Interviewer: How does a nanobody hold a site where acidic side chains lie beside aromatic and aliphatic ones? That is the problem on this largely helical face of a bacterial HTH cro/C1-type domain-containing protein.

The target is: MIMFKNGMRPVHPGEILREDYLVPLELSANALARRLHVPAPRINDIVRERRGISADTAMRLARYFGGDARSWLDLQAAYDLRVAEIENLRRIEREITPAAA

The starting nanobody is: EVQLLESGGGEVQPGGSLRLSCAASGFTISISAMSWYRQAPGKQREWVSVIHSLGLTKYAESVKGRFTISRDNAKNTLYLQMSSLRAEDTAVYYCAKSEDLTLKRALAGIAYWGQGTLVTVKP

A model of the two together, with the target as the first chain:
């Protein structure tokens, strides 16, 4: 039996960075990149949801905005898992027998 | 299975304080948008506060400055610290998990509700 979280869409951490931080603060991705001391494409690609949050980026975001790097990484892991579930879960369950079974 | 279990309600005098707790299981609150709602007798359930997965918060105007939402990610527990309580704060308080992770959409829909805990502010 395949179990999907009911009603849960995959939420990329870049959407949260853009919509919950940058937009309300009127802060551009380029400006954020300068403040984080990283290349502008890194932040722009995250905000456009084309790049994930690495540990390095997570540490810089936590330093700048507060909170902790682990929270950003947990969001990234949750996104990756949700996308993989949508794309592959049925195939994985079909192909692999649990070891305890 | 997602479960939300509120506790900490009770009777309190006006001006008093209470801390509500919501123990969550079946999901991780650190990657969720979590809210408190309340419902007074005969009234519609109303939003009180929300905490975003990364710690941003918002409050209903009626509780700003008096209530503080917080969480303990290690215990997977949401809190509402209530102070300067008034008679109009009397209600059943509910813990809620939002359908969406973003703060912008956190109140658009609720995926799971707790059972509620009663707070009574006496004259």
């Amino acid at each position: 039996m395949i179990m999907f979280k009911n009603g849960m869409r995959p939420v990329h951490p870049g959407e949260i960075l853009r919509e919950d931080y940058l937009v309300p603060l009127e802060l551009s991705a380029n400006a954020l990149a300068r403040r984080l001391h990283v290349p502008a494409p890194r932040i722009n690609d995250i905000v456009r949801e084309r790049r994930g949050i690495s540990a390095d980026t997570a540490m810089r975001l936590a330093r700048y905005f507060g909170g902790d790097a682990r929270s950003w990484l947990d969001l990234q892991a949750a996104y990756d898992l949700r996308v993989a579930e949508i794309e592959n879960l049925r195939r994985i369950e079909r192909e692999i027998t649990p070891a305890a079974a | 299975e997602v479960q939300l279990l509120e506790s900490g309600g009770g009777e309190v005098q006006p001006g008093g304080s209470l801390r509500l707790s919501c123990a969550a299981s079946g999901f991780t609150i650190s990657i969720s948008a979590m809210s408190w709602y309340r419902q007074a007798p005969g009234k519609q359930r109303e939003w009180v506060s929300v905490i975003h997965s990364l710690g941003l918060t918002k409050y209903a105007e009626s509780v700003k400055g008096r209530f503080t939402i917080s969480r303990d990610n290690a215990k997977n527990t949401l809190y509402l610290q209530m102070s300067s309580l008034r008679a109009e704060d009397t209600a059943v308080y509910y813990c809620a998990k939002s359908e969406d992770l973003t703060l912008k959409r956190a109140l658009a829909g609720i995926a799971y509700w707790g059972q509620g805990t009663l707070v009574t502010v006496k004259p």

Designer: Every structure and outcome here is predicted by a model, not measured. Numbering is sequential along each chain, with no antibody scheme. Each design modifies the incumbent, the best binder so far, and is compared with it.

Interviewer: What happens with Thr28Pro in CDR1 and His52Asn in CDR2?

Designer: Predicted binding is greatly improved, and both are kept. Asn52 hydrogen-bonds to target Asp20, as histidine does, while position 28 makes no lasting contact either way. Binder Ile31 and Thr102 gain packing against target Ala78 and Ile16 respectively, but binder Lys104 loses its bonds to target Glu19 and Asp20. Neither change can be credited alone.

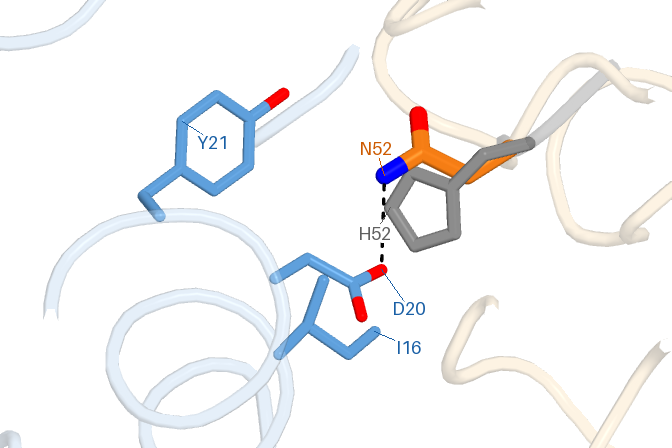
His52Asn, with the old side chain gray, the new one orange, and target Ile16, Asp20 and Tyr21 blue. The close-ups each come from a single predicted structure, whose polar contacts are dashed; the discussion ignores those that don't recur across predictions.

Interviewer: And Ser30Asp in CDR1 with Tyr112Phe in CDR3?

Designer: Predicted binding is reduced. Ser30 only grazes target Asp74, and aspartate there puts two negative charges close together, which may be the cost. Phe112 also loses the tyrosine's faint contact with target Asn6.

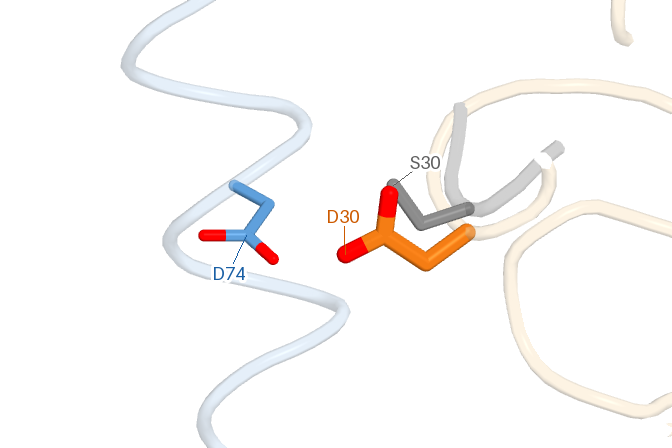
Ser30Asp with target Asp74.

Interviewer: What about Lys97Gln, at the base of CDR3?

Designer: It is inferior by the score. The lysine's light touch on target Met8 disappears, as does the packing of binder Leu101 on Met8 and binder Thr102 on target Ile16, although binder Lys104 regains its salt bridge. Lys97 may help position the loop.

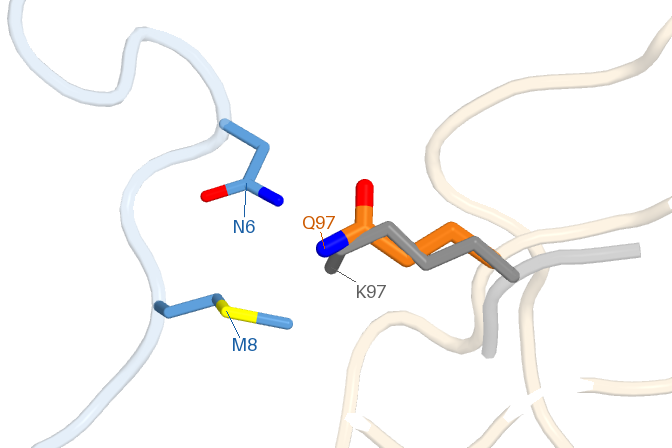
Lys97Gln with target Asn6 and Met8.

Interviewer: How does Ser53Pro in CDR2 fare?

Designer: Predicted binding is stronger, so this becomes the incumbent. Both residues rest against target Leu75, and binder Thr102 now also reaches target Asp20. Proline's nonpolar ring plausibly suits leucine better than a hydroxyl does, and may stiffen the loop.

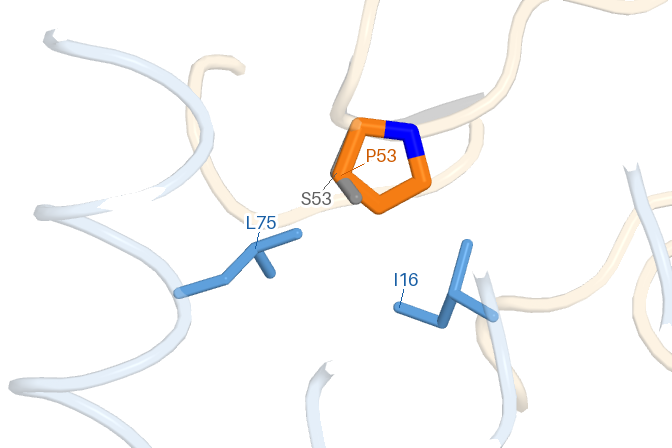
Ser53Pro with target Ile16 and Leu75.

Interviewer: And Leu103Asp with Arg105Tyr, both in CDR3?

Designer: Predicted binding is much weaker. Asp103 keeps the backbone hydrogen bond and packing with target Asp20, but brings a like charge beside it. Tyr105 forfeits the arginine's salt bridge to target Glu15. Either could hurt on this acidic stretch. The binder also shifts, and its Leu56 leaves target Tyr21.

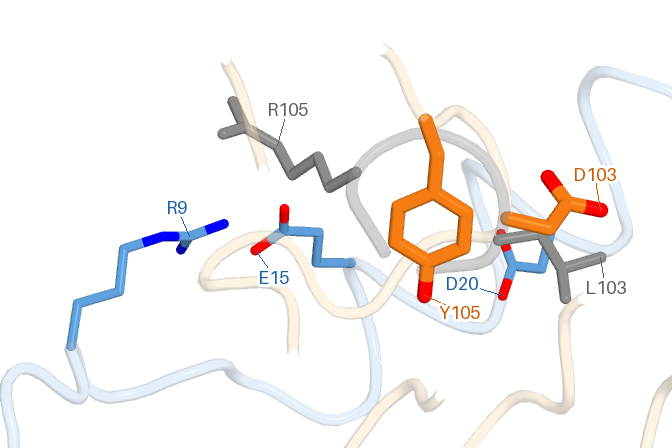
Leu103Asp and Arg105Tyr with target Arg9, Glu15 and Asp20.

Interviewer: What do Ile31Thr in CDR1 and Leu101Val in CDR3 do?

Designer: They reduce predicted binding. Position 31 still meets target Asp74, Leu75 and Ala78, and position 101 still meets target Val11 and Ile16, though binder Thr102 loses target Asp20. The smaller side chains may bury less nonpolar surface against the same partners.

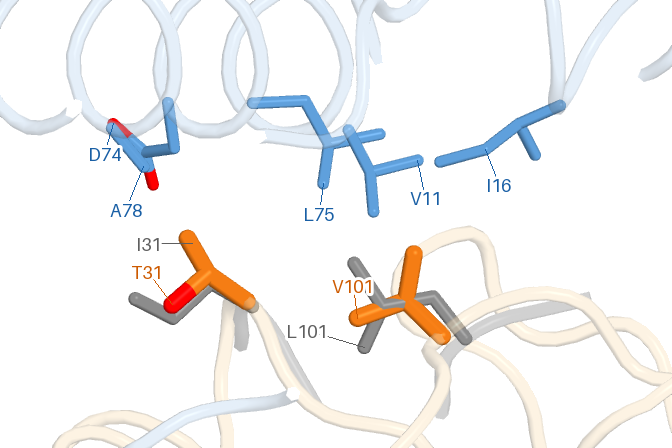
Leu101Val and Ile31Thr with target Val11, Ile16, Asp74, Leu75 and Ala78.

Interviewer: What about Ser30Lys with Leu54Tyr in CDR2?

Designer: The design is far inferior by the score. In the incumbent, Ser30 has no stable contact, while Leu54 nestles among target Tyr21, Ser71, Trp72 and Leu75. Tyrosine may be too bulky there, but the model cannot place this binder reliably, so its contacts are unknown.

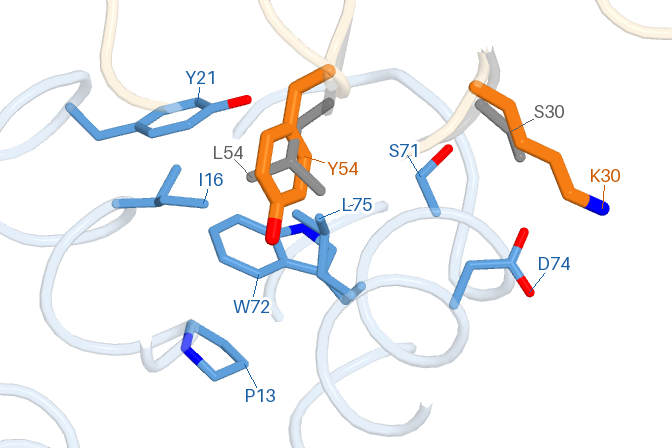
Leu54Tyr and Ser30Lys with target Tyr21, Ser71, Trp72, Asp74 and Leu75.

Interviewer: And Leu54Phe with Thr102Ser in CDR3?

Designer: Predicted binding is greatly reduced. Phenylalanine enlarges position 54, and serine removes a methyl from a residue lying against target Glu15, Ile16, Glu19 and Asp20. The modelled arrangement is too uncertain to show which matters.

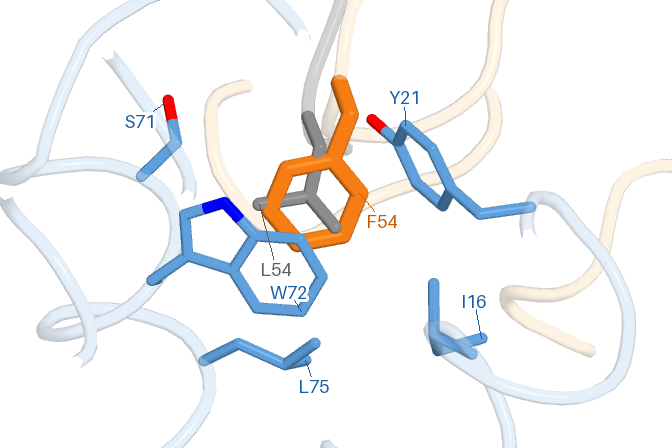
Leu54Phe with target Ile16, Tyr21, Ser71, Trp72 and Leu75.

Interviewer: How about Leu101Val with Thr102His?

Designer: Predicted binding is weaker. Val101 retains target Val11 and Ile16. His102 gains a hydrogen bond to target Glu15 but leaves target Asp20, and binder Arg105 loses its salt bridge to Glu15. The new bond may come at the expense of a more useful one.

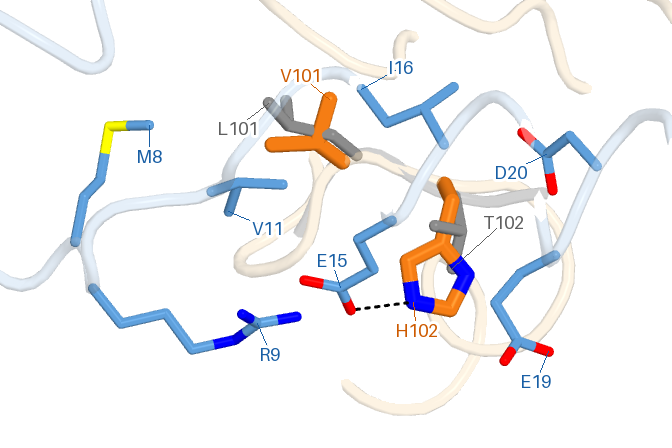
Thr102His and Leu101Val with target Val11, Glu15, Ile16, Glu19 and Asp20.

Interviewer: What comes of Leu54Phe with Glu99Asp in CDR3?

Designer: Much weaker predicted binding. Either acid at 99 only brushes target Met8. Phe54 keeps the leucine's partners and adds target Ile16, so the contacts alone do not explain the drop. A ring may touch more yet fit less comfortably.

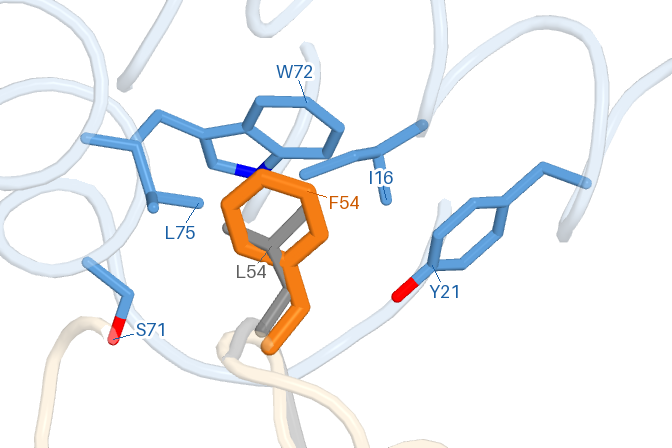
Leu54Phe with target Ile16, Tyr21, Ser71, Trp72 and Leu75.

Interviewer: And Leu101Ile with Thr102Asp?

Designer: By the score, that design is inferior. Ile101 preserves contact with target Val11 and Ile16. Of the threonine's packing, Asp102 retains only target Glu19, and its carboxylate sits near target Glu15 and Asp20, where repulsion is likely.

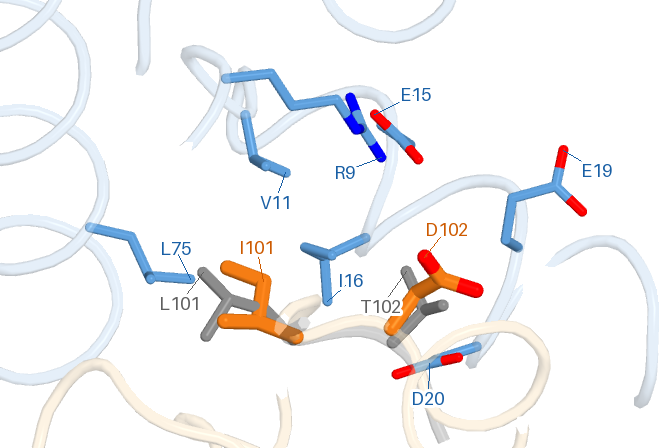
Thr102Asp and Leu101Ile with target Val11, Glu15, Ile16, Glu19 and Asp20.

Interviewer: What about Ile31Arg with Leu103Asn?

Designer: Predicted binding is sharply reduced. A long, charged residue replaces the isoleucine beside target Leu75 and Ala78, and a polar one replaces the leucine against target Asp20. Lost packing is plausible, but there is no dependable modelled complex to support it.

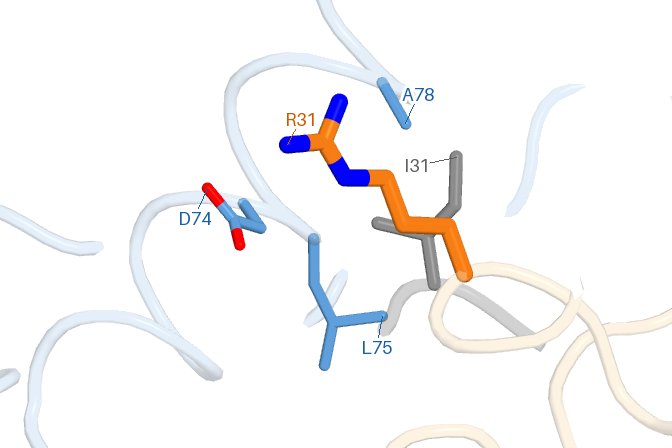
Ile31Arg with target Asp74, Leu75 and Ala78.

Interviewer: How do Asn52Asp and Arg105His fare?

Designer: They are far inferior by the score. Turning the amide into an acid trades a hydrogen bond to target Asp20 for probable repulsion. His105 merely skims target Arg9 and Glu15, without the arginine's salt bridge. Binder Thr102 also loses some packing, and gains by binder Leu101 and Lys104 apparently do not compensate.

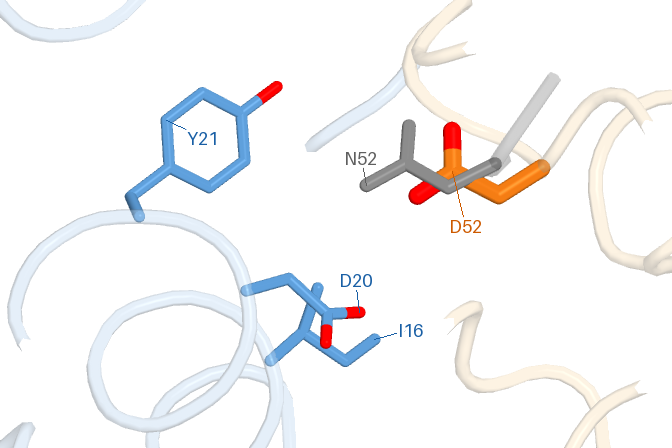
Asn52Asp with target Ile16, Asp20 and Tyr21.

Interviewer: And Ala33Val in CDR1 with Arg105Lys?

Designer: Predicted binding is improved, and both join the incumbent. Neither residue at 33 holds a contact with the target. Lys105, like arginine, forms a salt bridge to target Glu15 while lying near the positive target Arg9. Binder Thr102 loses its packing on target Asp20. These contacts neither explain the gain nor assign it to one change.

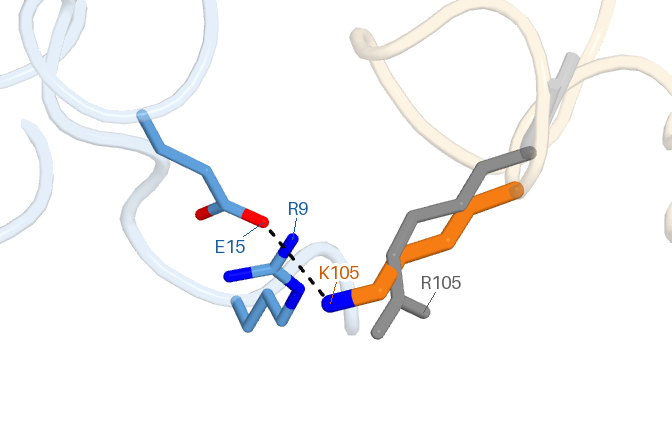
Arg105Lys with target Arg9 and Glu15.

Interviewer: What happens with Leu54Tyr and Lys105Arg?

Designer: Predicted binding is far weaker. Arg105 keeps the salt bridge and now presses against target Arg9. Tyr54 adds target Ile16 to the leucine's partners, while binder Asn52 loses its hydrogen bond to target Asp20. Every design with an aromatic residue at 54 fares badly, suggesting a poor fit, though each carries a second change.

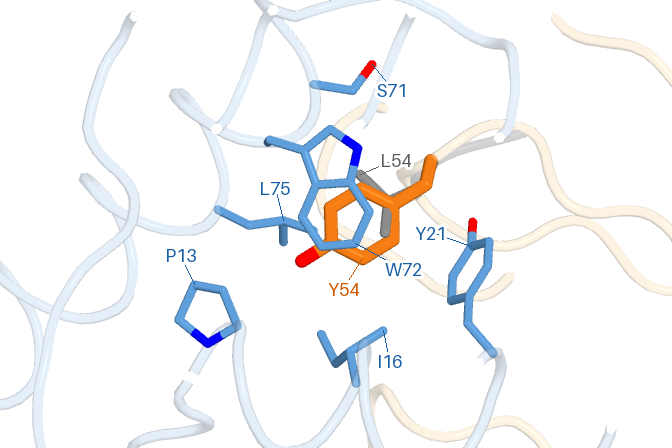
Leu54Tyr with target Ile16, Tyr21, Ser71, Trp72 and Leu75.

Interviewer: What about Asn52Arg with Asp100Lys in CDR3?

Designer: The score rates it far inferior. Asp100 pairs with target Arg9 in the incumbent, so lysine could turn attraction into repulsion, and arginine may be too long to replace asparagine at target Asp20. Both ideas are tentative, since the binder's placement is unresolved.

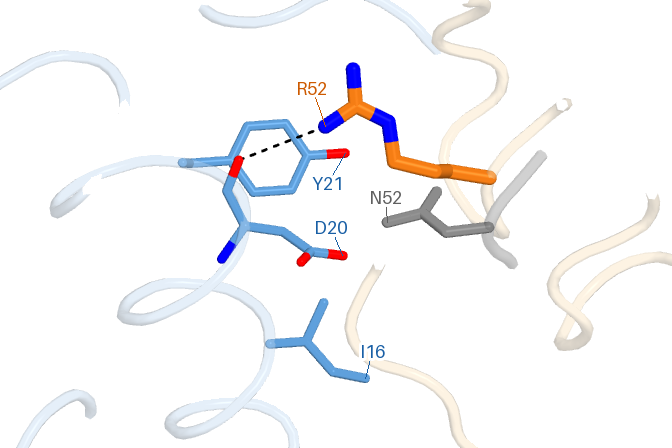
Asn52Arg with target Ile16, Asp20 and Tyr21.

Interviewer: And Asn52Tyr with Leu101Ile?

Designer: Predicted binding is much reduced. Tyr52 loses the hydrogen bond to target Asp20, and nearby binder Leu56 comes away from target Asp20 and Tyr21, perhaps because the ring disturbs CDR2. Ile101 keeps target Val11 and Ile16 but misses Met8.

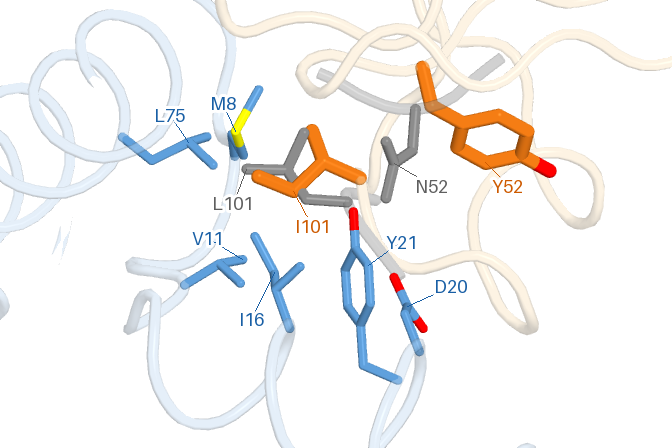
Leu101Ile and Asn52Tyr with target Met8, Val11, Ile16, Asp20 and Tyr21.

Interviewer: Which design ranks highest overall?

Designer: The one carrying Thr28Pro, Ala33Val, His52Asn, Ser53Pro and Arg105Lys. Its predicted binding is far stronger than the starting nanobody's, and its interface is modelled with confidence.

Its sequence is: EVQLLESGGGEVQPGGSLRLSCAASGFPISISVMSWYRQAPGKQREWVSVINPLGLTKYAESVKGRFTISRDNAKNTLYLQMSSLRAEDTAVYYCAKSEDLTLKKALAGIAYWGQGTLVTVKP

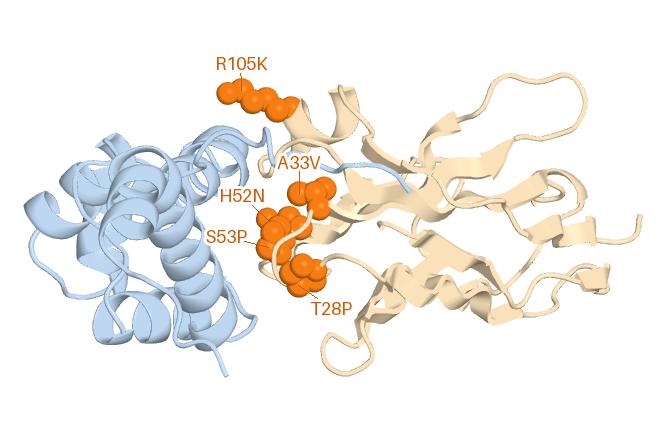
The whole final complex, with the target pale blue, the binder pale orange, and side chains that differ from the start as orange spheres.

Interviewer: So what does this target want from a binder?

Designer: The predictions favor aliphatic side chains on its nonpolar patches: Ile31 and Pro53 against target Leu75, Leu54 among target Tyr21, Trp72 and Leu75, Leu56 on target Tyr21, and Leu101 over target Met8, Val11 and Ile16.

Along the charged stretch, they favor the compact, neutral Asn52 and the Leu103 backbone bonding to target Asp20, with uncharged Thr102 against target Glu15, Ile16 and Glu19. Binder Asp100 and Lys105 supply opposite charges for target Arg9 and Glu15, and Lys97 may support their loop.

They disfavor aromatic rings at binder position 54, arginine or tyrosine at 52, and acids at 30, 52, 102 or 103, beside the target's own carboxylates. Only the changes at 53 and 97 appear alone, so the other preferences are inferences from paired changes and modelled contacts.